The starting design was a 65-residue minibinder that laid its third and fourth helices across the strands of its target, a Rhodococcus LtfC/p132/Gp6 beta-sandwich domain-containing protein. None of the binders described here was made or tested; all structures and binding effects were predicted.

Target sequence: MSGYTPIVEPLILTRGADYVHRYNRHPNDPPFPDYTTAEIVITDGTEVGSPVIATWPALEVTADYIEFWVQSEQADLIDEGLTYQLYPHYPVEPPATDTLDFCWYEGQIERTPR

Starting binder: SDARYEFFVEVAREALTEDELSYLKPSRILALLRQLPDDPSREAIRRLARRAYRYLARREARRNQ

Binder residues L32, R51, A52 and Y55 gathered around the target's W69. To one side, binder Q35 hydrogen-bonded to the target's backbone; to the other, binder R28 and R59 formed salt bridges with target glutamates.

## Variant 1: L48V+R51M+L56V

All three changes lay in the binder's helix 4. L48 had rested against target Q71, and L56 had grazed target L59. R51 had formed salt bridges with the target's D18 and E73, leaned on its W69 and hydrogen-bonded to its Q71. The predicted effect on affinity was detrimental relative to the starting design. The variant could not be placed reliably on the target. Losing R51's polar contacts may have mattered, but the changes could not be separated.

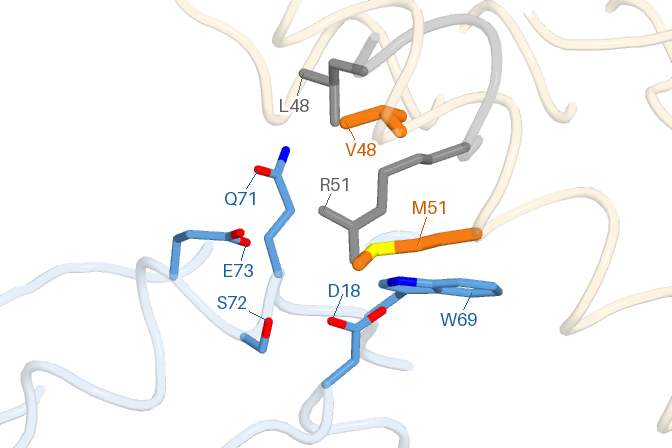
Binder changes R51M and L48V near target D18, W69, Q71 and E73, with old side chains gray, new ones orange and target residues blue. Only one of the repeated predictions is pictured each time, with dashes for its possible hydrogen bonds; the text goes by what most predictions agree on, which may be fewer bonds.

## Variant 2: R51I

This change alone replaced the arginine that reached target D18, W69, Q71 and E73. In the R51I variant, the modelled interaction was weakened, and no dependable binding arrangement emerged. Isoleucine's side chain cannot form hydrogen bonds, so it probably suited this largely polar patch poorly.

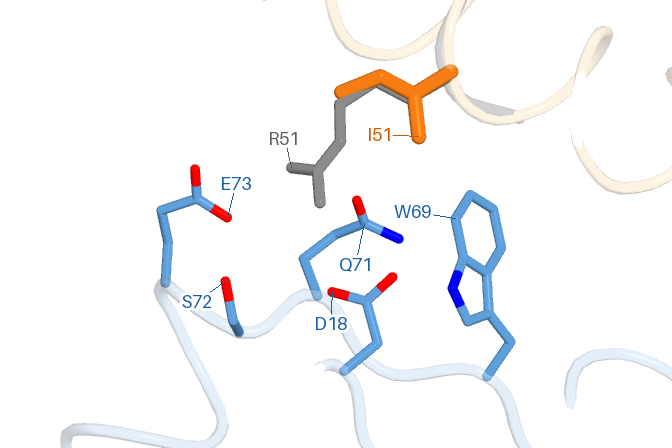
R51I laid onto the earlier design's pose, near target D18, W69, Q71 and E73.

## Variant 3: Q35V+Y55M

Binder Q35, in helix 3, had hydrogen-bonded to the backbone of target W69 and Q71. Y55, in helix 4, had covered the target's V20, L59 and W69 and hydrogen-bonded to its E67. With Q35V+Y55M introduced, binding was expected to weaken. The binder's position became uncertain. Both changes removed hydrogen-bonding groups, and either could have been responsible.

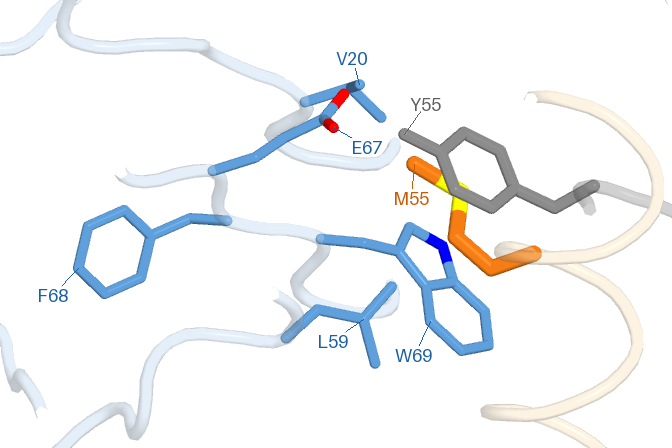
Y55M with target V20, L59, E67 and W69.

## Variant 4: L48Y

The binder leucine beside target Q71 became a tyrosine. The computed effect of L48Y on affinity was unfavorable. A bulky ring may have been hard to accommodate, though there was no trustworthy complex in which to check. The starting design remained the best design so far.

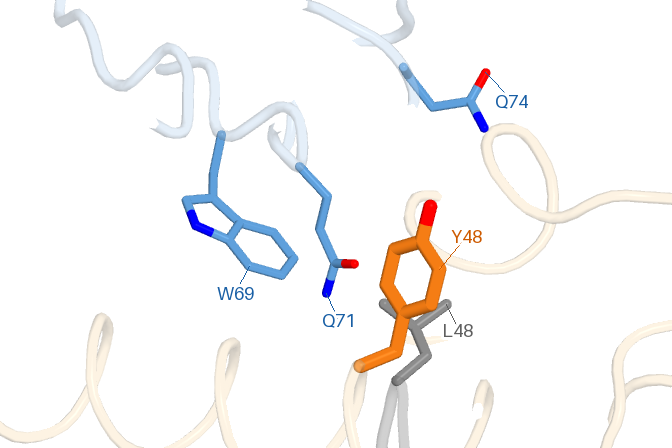
L48Y with target W69, Q71 and Q74.

## Variant 5: R34S

R34, in the binder's helix 3, had lain against target P57. In the R34S variant, the predicted interaction was strengthened. Serine kept the contact with P57, while neighboring binder Q35 gained packing against target V70 and a backbone hydrogen bond to target Q74. The smaller side chain may have let this part of the helix settle more snugly. R34S was carried forward.

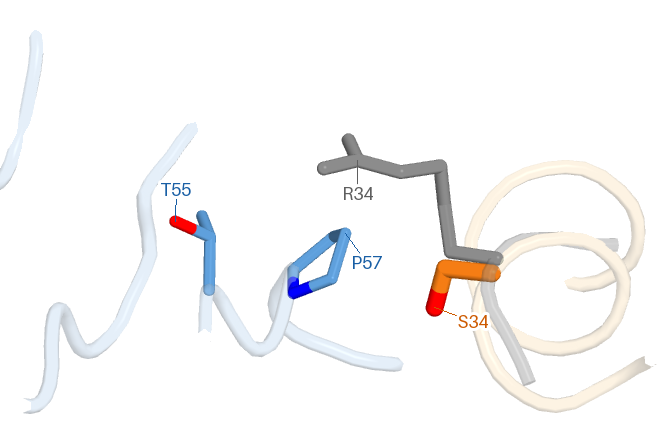
R34S with target T55 and P57.

## Variant 6: L32V+R51D+R63W

In the best design so far, binder L32 touched target W69, and R51 contacted the target's D18, W69 and Q71. R63, late in helix 4, had no lasting partner. With these three changes introduced, binding was predicted to improve greatly, and all were kept.

V32 and D51 both still touched target W69. D51 lost the salt bridge to target D18 but retained a hydrogen bond to target Q71, suggesting that polarity mattered more here than positive charge. W63 spread its broad ring over target V20, H21 and R22. That added surface was a plausible source of the gain, though this variant alone could not assign the credit.

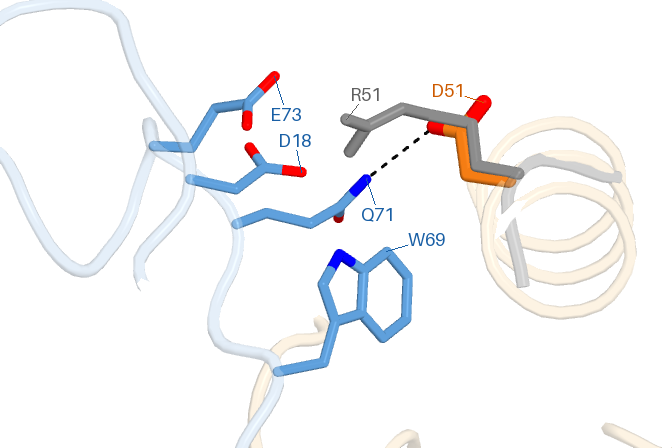
R51D with target D18, W69, Q71 and E73.

## Variant 7: R28T+S34R+W63R

Binder R28, in helix 3, had lain on target L59 and paired with target E60. S34 had touched target P57, and W63 had covered target V20, H21 and R22. The predicted effect on affinity was strongly detrimental, and no reliable complex was obtained. Two earlier changes had been undone while position 28 was shortened, so the loss could have had several causes.

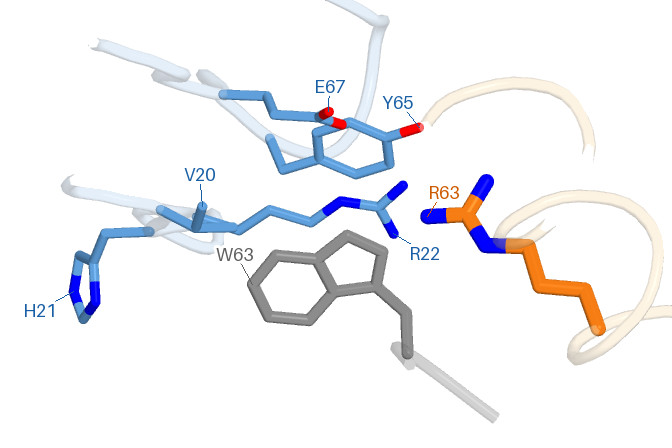
W63R laid onto the earlier design's pose, near target V20, H21 and R22.

## Variant 8: V32A+Y55E+R59P

Binder V32 had touched target W69, Y55 had spanned target V20, L59, E67 and W69, and R59 had formed salt bridges with target E60 and E67. In this variant, the modelled interaction was greatly weakened, leaving the binder's placement unclear. Each change carried a plausible cost: alanine offers less packing, glutamate would put negative charge near target E67, and proline tends to break helices.

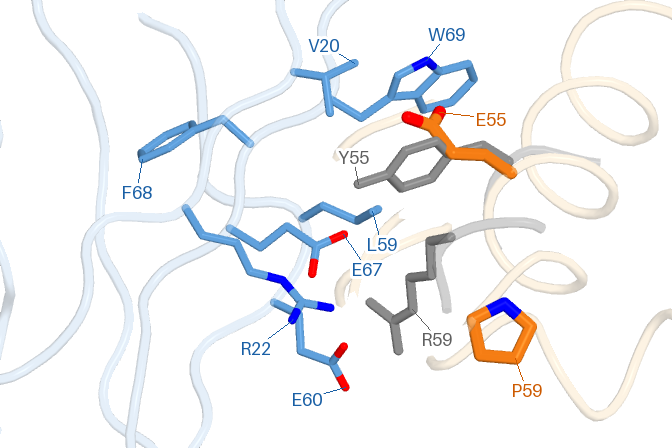
R59P and Y55E laid onto the earlier design's pose, near target V20, L59, E60, E67 and W69.

## Variant 9: W63R

Only the binder tryptophan over target V20, H21 and R22 was changed. With W63R introduced, binding was expected to weaken sharply. The arginine found no stable contact, and binder Y55 lost its packing against target E67. This isolated W63 as an important contributor, probably because its ring covered a surface where arginine fitted poorly and risked repulsion from target R22. W63 stayed.

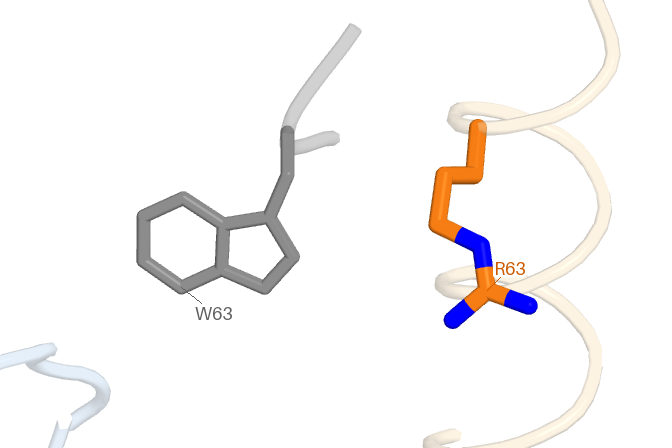
W63R with the old binder laid onto the new pose and no target residue close enough to be drawn.

## Variant 10: R47K+R62Y

In the binder's helix 4, R47 had made no persistent contact, and R62 had only brushed target V20. The predicted effect of R47K+R62Y on affinity was beneficial. K47 formed a salt bridge with target E73, and Y62 settled its ring against target V20. Either contact could have helped, and both changes were carried forward.

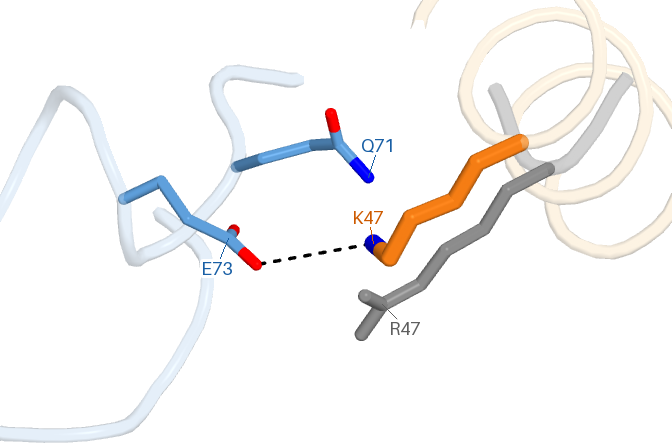
R47K with target Q71 and E73.

## Variant 11: L48P

Binder L48 now rested on target W69. In the L48P variant, the computed interaction was much weaker, with no convincing fit to the target. Proline lacks the backbone NH used in helical hydrogen bonds, so it probably distorted helix 4 as well as removing the leucine's packing.

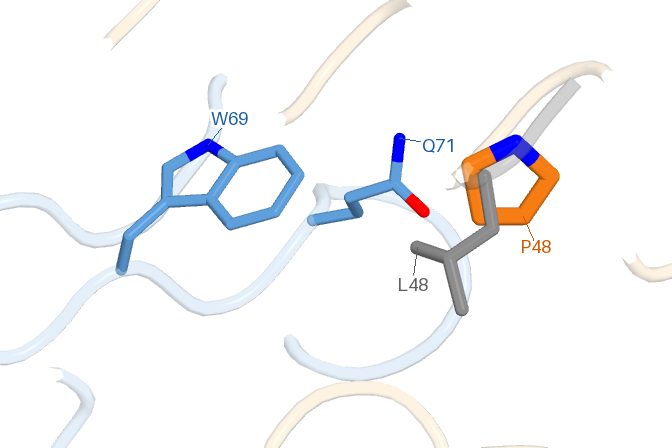
L48P laid onto the earlier design's pose, near target W69 and Q71.

## Variant 12: A31Q

The small A31, in the binder's helix 3, had nestled against target P57 and L59. With A31Q introduced, binding was predicted to weaken greatly. Glutamine kept both contacts, reached target A58 and hydrogen-bonded to the backbone of target W69. However, binder V32 lost its packing on target W69, as did binder Q35 on target V70. The longer side chain may have gained its own contacts by displacing its neighbors.

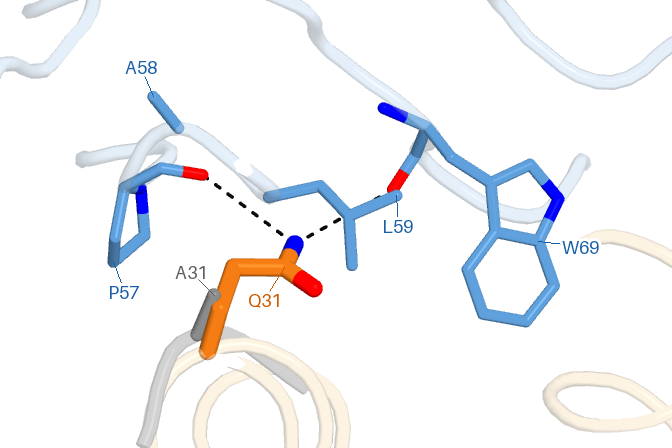
A31Q with target P57, A58, L59 and W69.

## Variant 13: S27Y+R28G+L48F

Binder S27 had skimmed target L59, R28 had engaged target L59 and E60, and L48 had touched target W69. The expected effect on affinity was severely detrimental. No new contacts could be assigned with confidence. Glycine may have cost packing and helix stability, or the added rings may have crowded the interface.

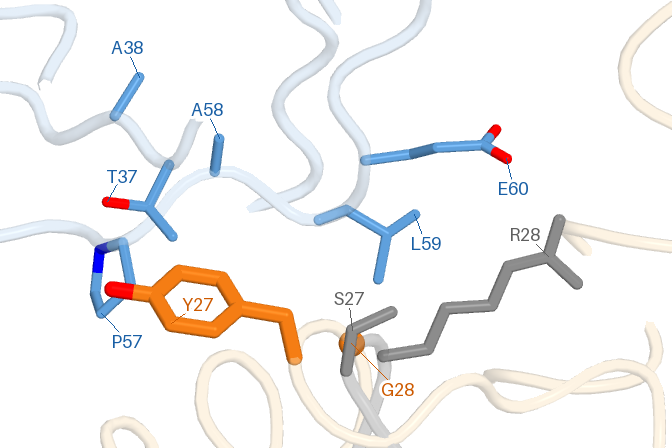
S27Y and R28G with target P57, A58, L59 and E60.

## Variant 14: L16E+R28A+D39E

L16 and D39 lay in binder loops with no regular target contact, whereas R28 met target L59 and E60. In this variant, the predicted interaction was greatly weakened. A28 still touched L59, but the salt bridge was gone, and binder A31 lost contact with target L59. Neither new glutamate engaged the target. Shortening position 28 was the likeliest cause, although the loop changes could have affected the binder's fold.

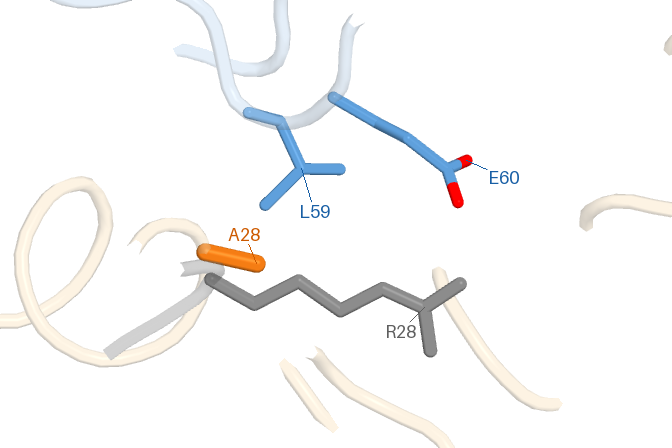
R28A with target L59 and E60.

## Variant 15: R28F

The same binder arginine, lying on target L59 and paired with target E60, became phenylalanine. With R28F introduced, binding was expected to improve, and the change was kept. The ring lay against both L59 and E60, suggesting that ample packing could more than replace the salt bridge. Elsewhere, binder L48 regained contact with target Q71, binder A31 lost target P57, and binder D51 came near the similarly charged target E73.

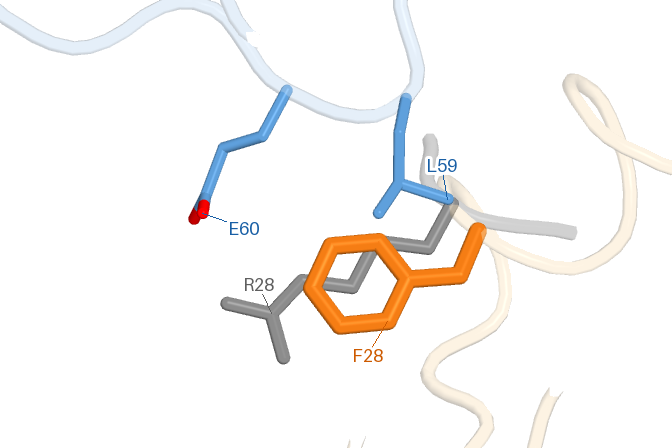
R28F with target L59 and E60.

## Variant 16: S27T+S34T+R59M

Binder S27 now had no consistent contact, and S34 touched target P57. R59 paired with target E60 and E67, despite lying near target R22. The modelled effect on affinity was strongly detrimental, and the binding arrangement was unresolved. Losing the salt bridges was a plausible cause, but the two threonines, whose branched side chains suit helices poorly, could also have contributed.

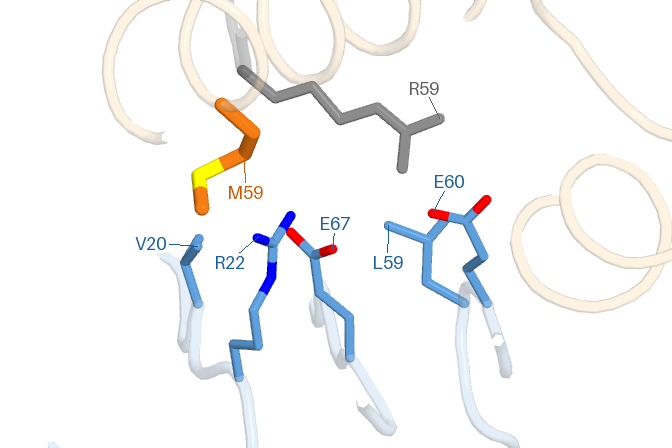
R59M with target R22, E60 and E67.

## Variant 17: Q35R

Binder Q35 had hydrogen-bonded to the backbone of target W69 and Q71 while touching target V70 and Q74. In the Q35R variant, the predicted interaction was much weaker. Arginine kept the bond to W69 and lay against W69, V70 and Q74, but the bond to Q71 disappeared, and binder S34 lost target P57. Glutamine's amide can both donate and accept hydrogen bonds, which probably matched this backbone better than arginine, a donor only.

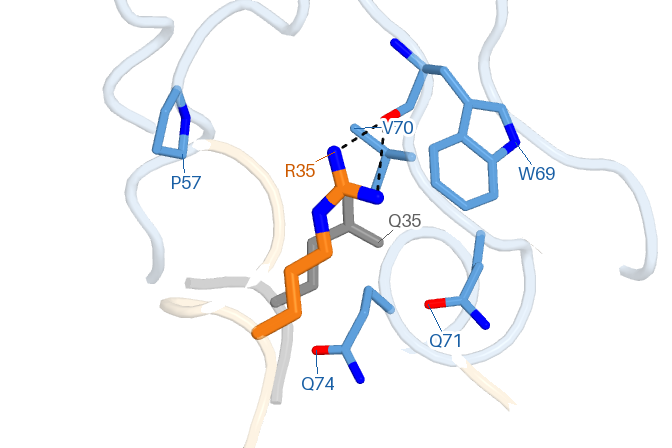
Q35R with target P57, W69, V70, Q71 and Q74.

## Variant 18: K47R

Binder K47 had formed a salt bridge with target E73. With K47R introduced, binding was expected to stay about the same. Arginine made the same bridge, so either positive residue appeared adequate, hinting that R62Y had mattered more in variant 10. K47 was retained.

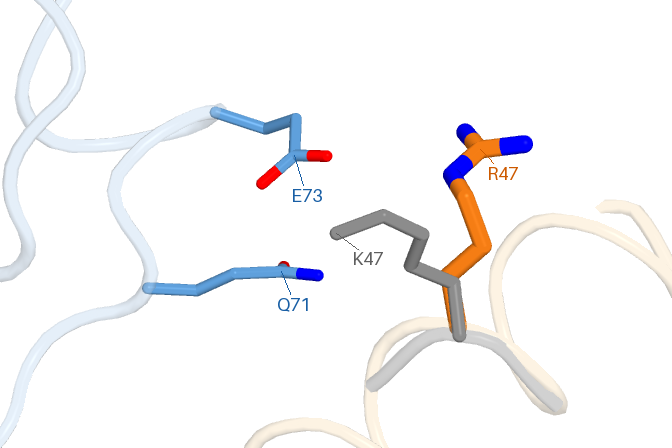
K47R with target Q71 and E73.

## The final design and what the target favored

The best design overall was variant 15, carrying R28F+L32V+R34S+R47K+R51D+R62Y+R63W. It was predicted to bind far better than the starting design, with a confidently modelled interface.

Final binder: SDARYEFFVEVAREALTEDELSYLKPSFILAVLSQLPDDPSREAIRKLARDAYRYLARREAYWNQ

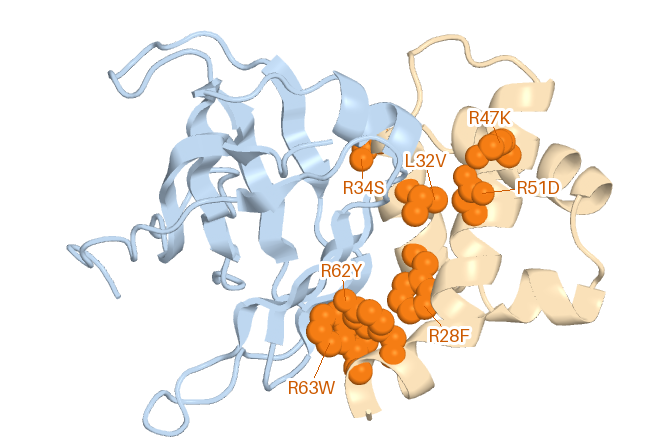
The whole final complex, with the target pale blue, the binder pale orange and the side chains that differ from the start as orange spheres.

The predictions favored a binder that surrounded target W69 and extended aromatic packing across the nearby strands. Binder V32, L48, D51, A52 and Y55 formed that center. F28 covered target L59 and E60, while Y62 and W63 covered the patch around target V20; single changes supported F28 and W63 most directly.

They also favored small side chains at binder positions 31 and 34, and glutamine at 35 to bond with the target's backbone. The best design had a polar residue at 51 facing target Q71, a positive one at 47 facing target E73, and arginine at 59 beside target E60 and E67, although positions 55 and 59 were only ever changed in combination.

The predictions argued against proline in helix 4, a hydrophobic residue at 51, and replacing leucine at 48. Variants that shortened position 28 also fared badly, always alongside other changes. Longer side chains at 31 and 35 were disfavored even though they added contacts, apparently because their neighbors lost contacts in exchange.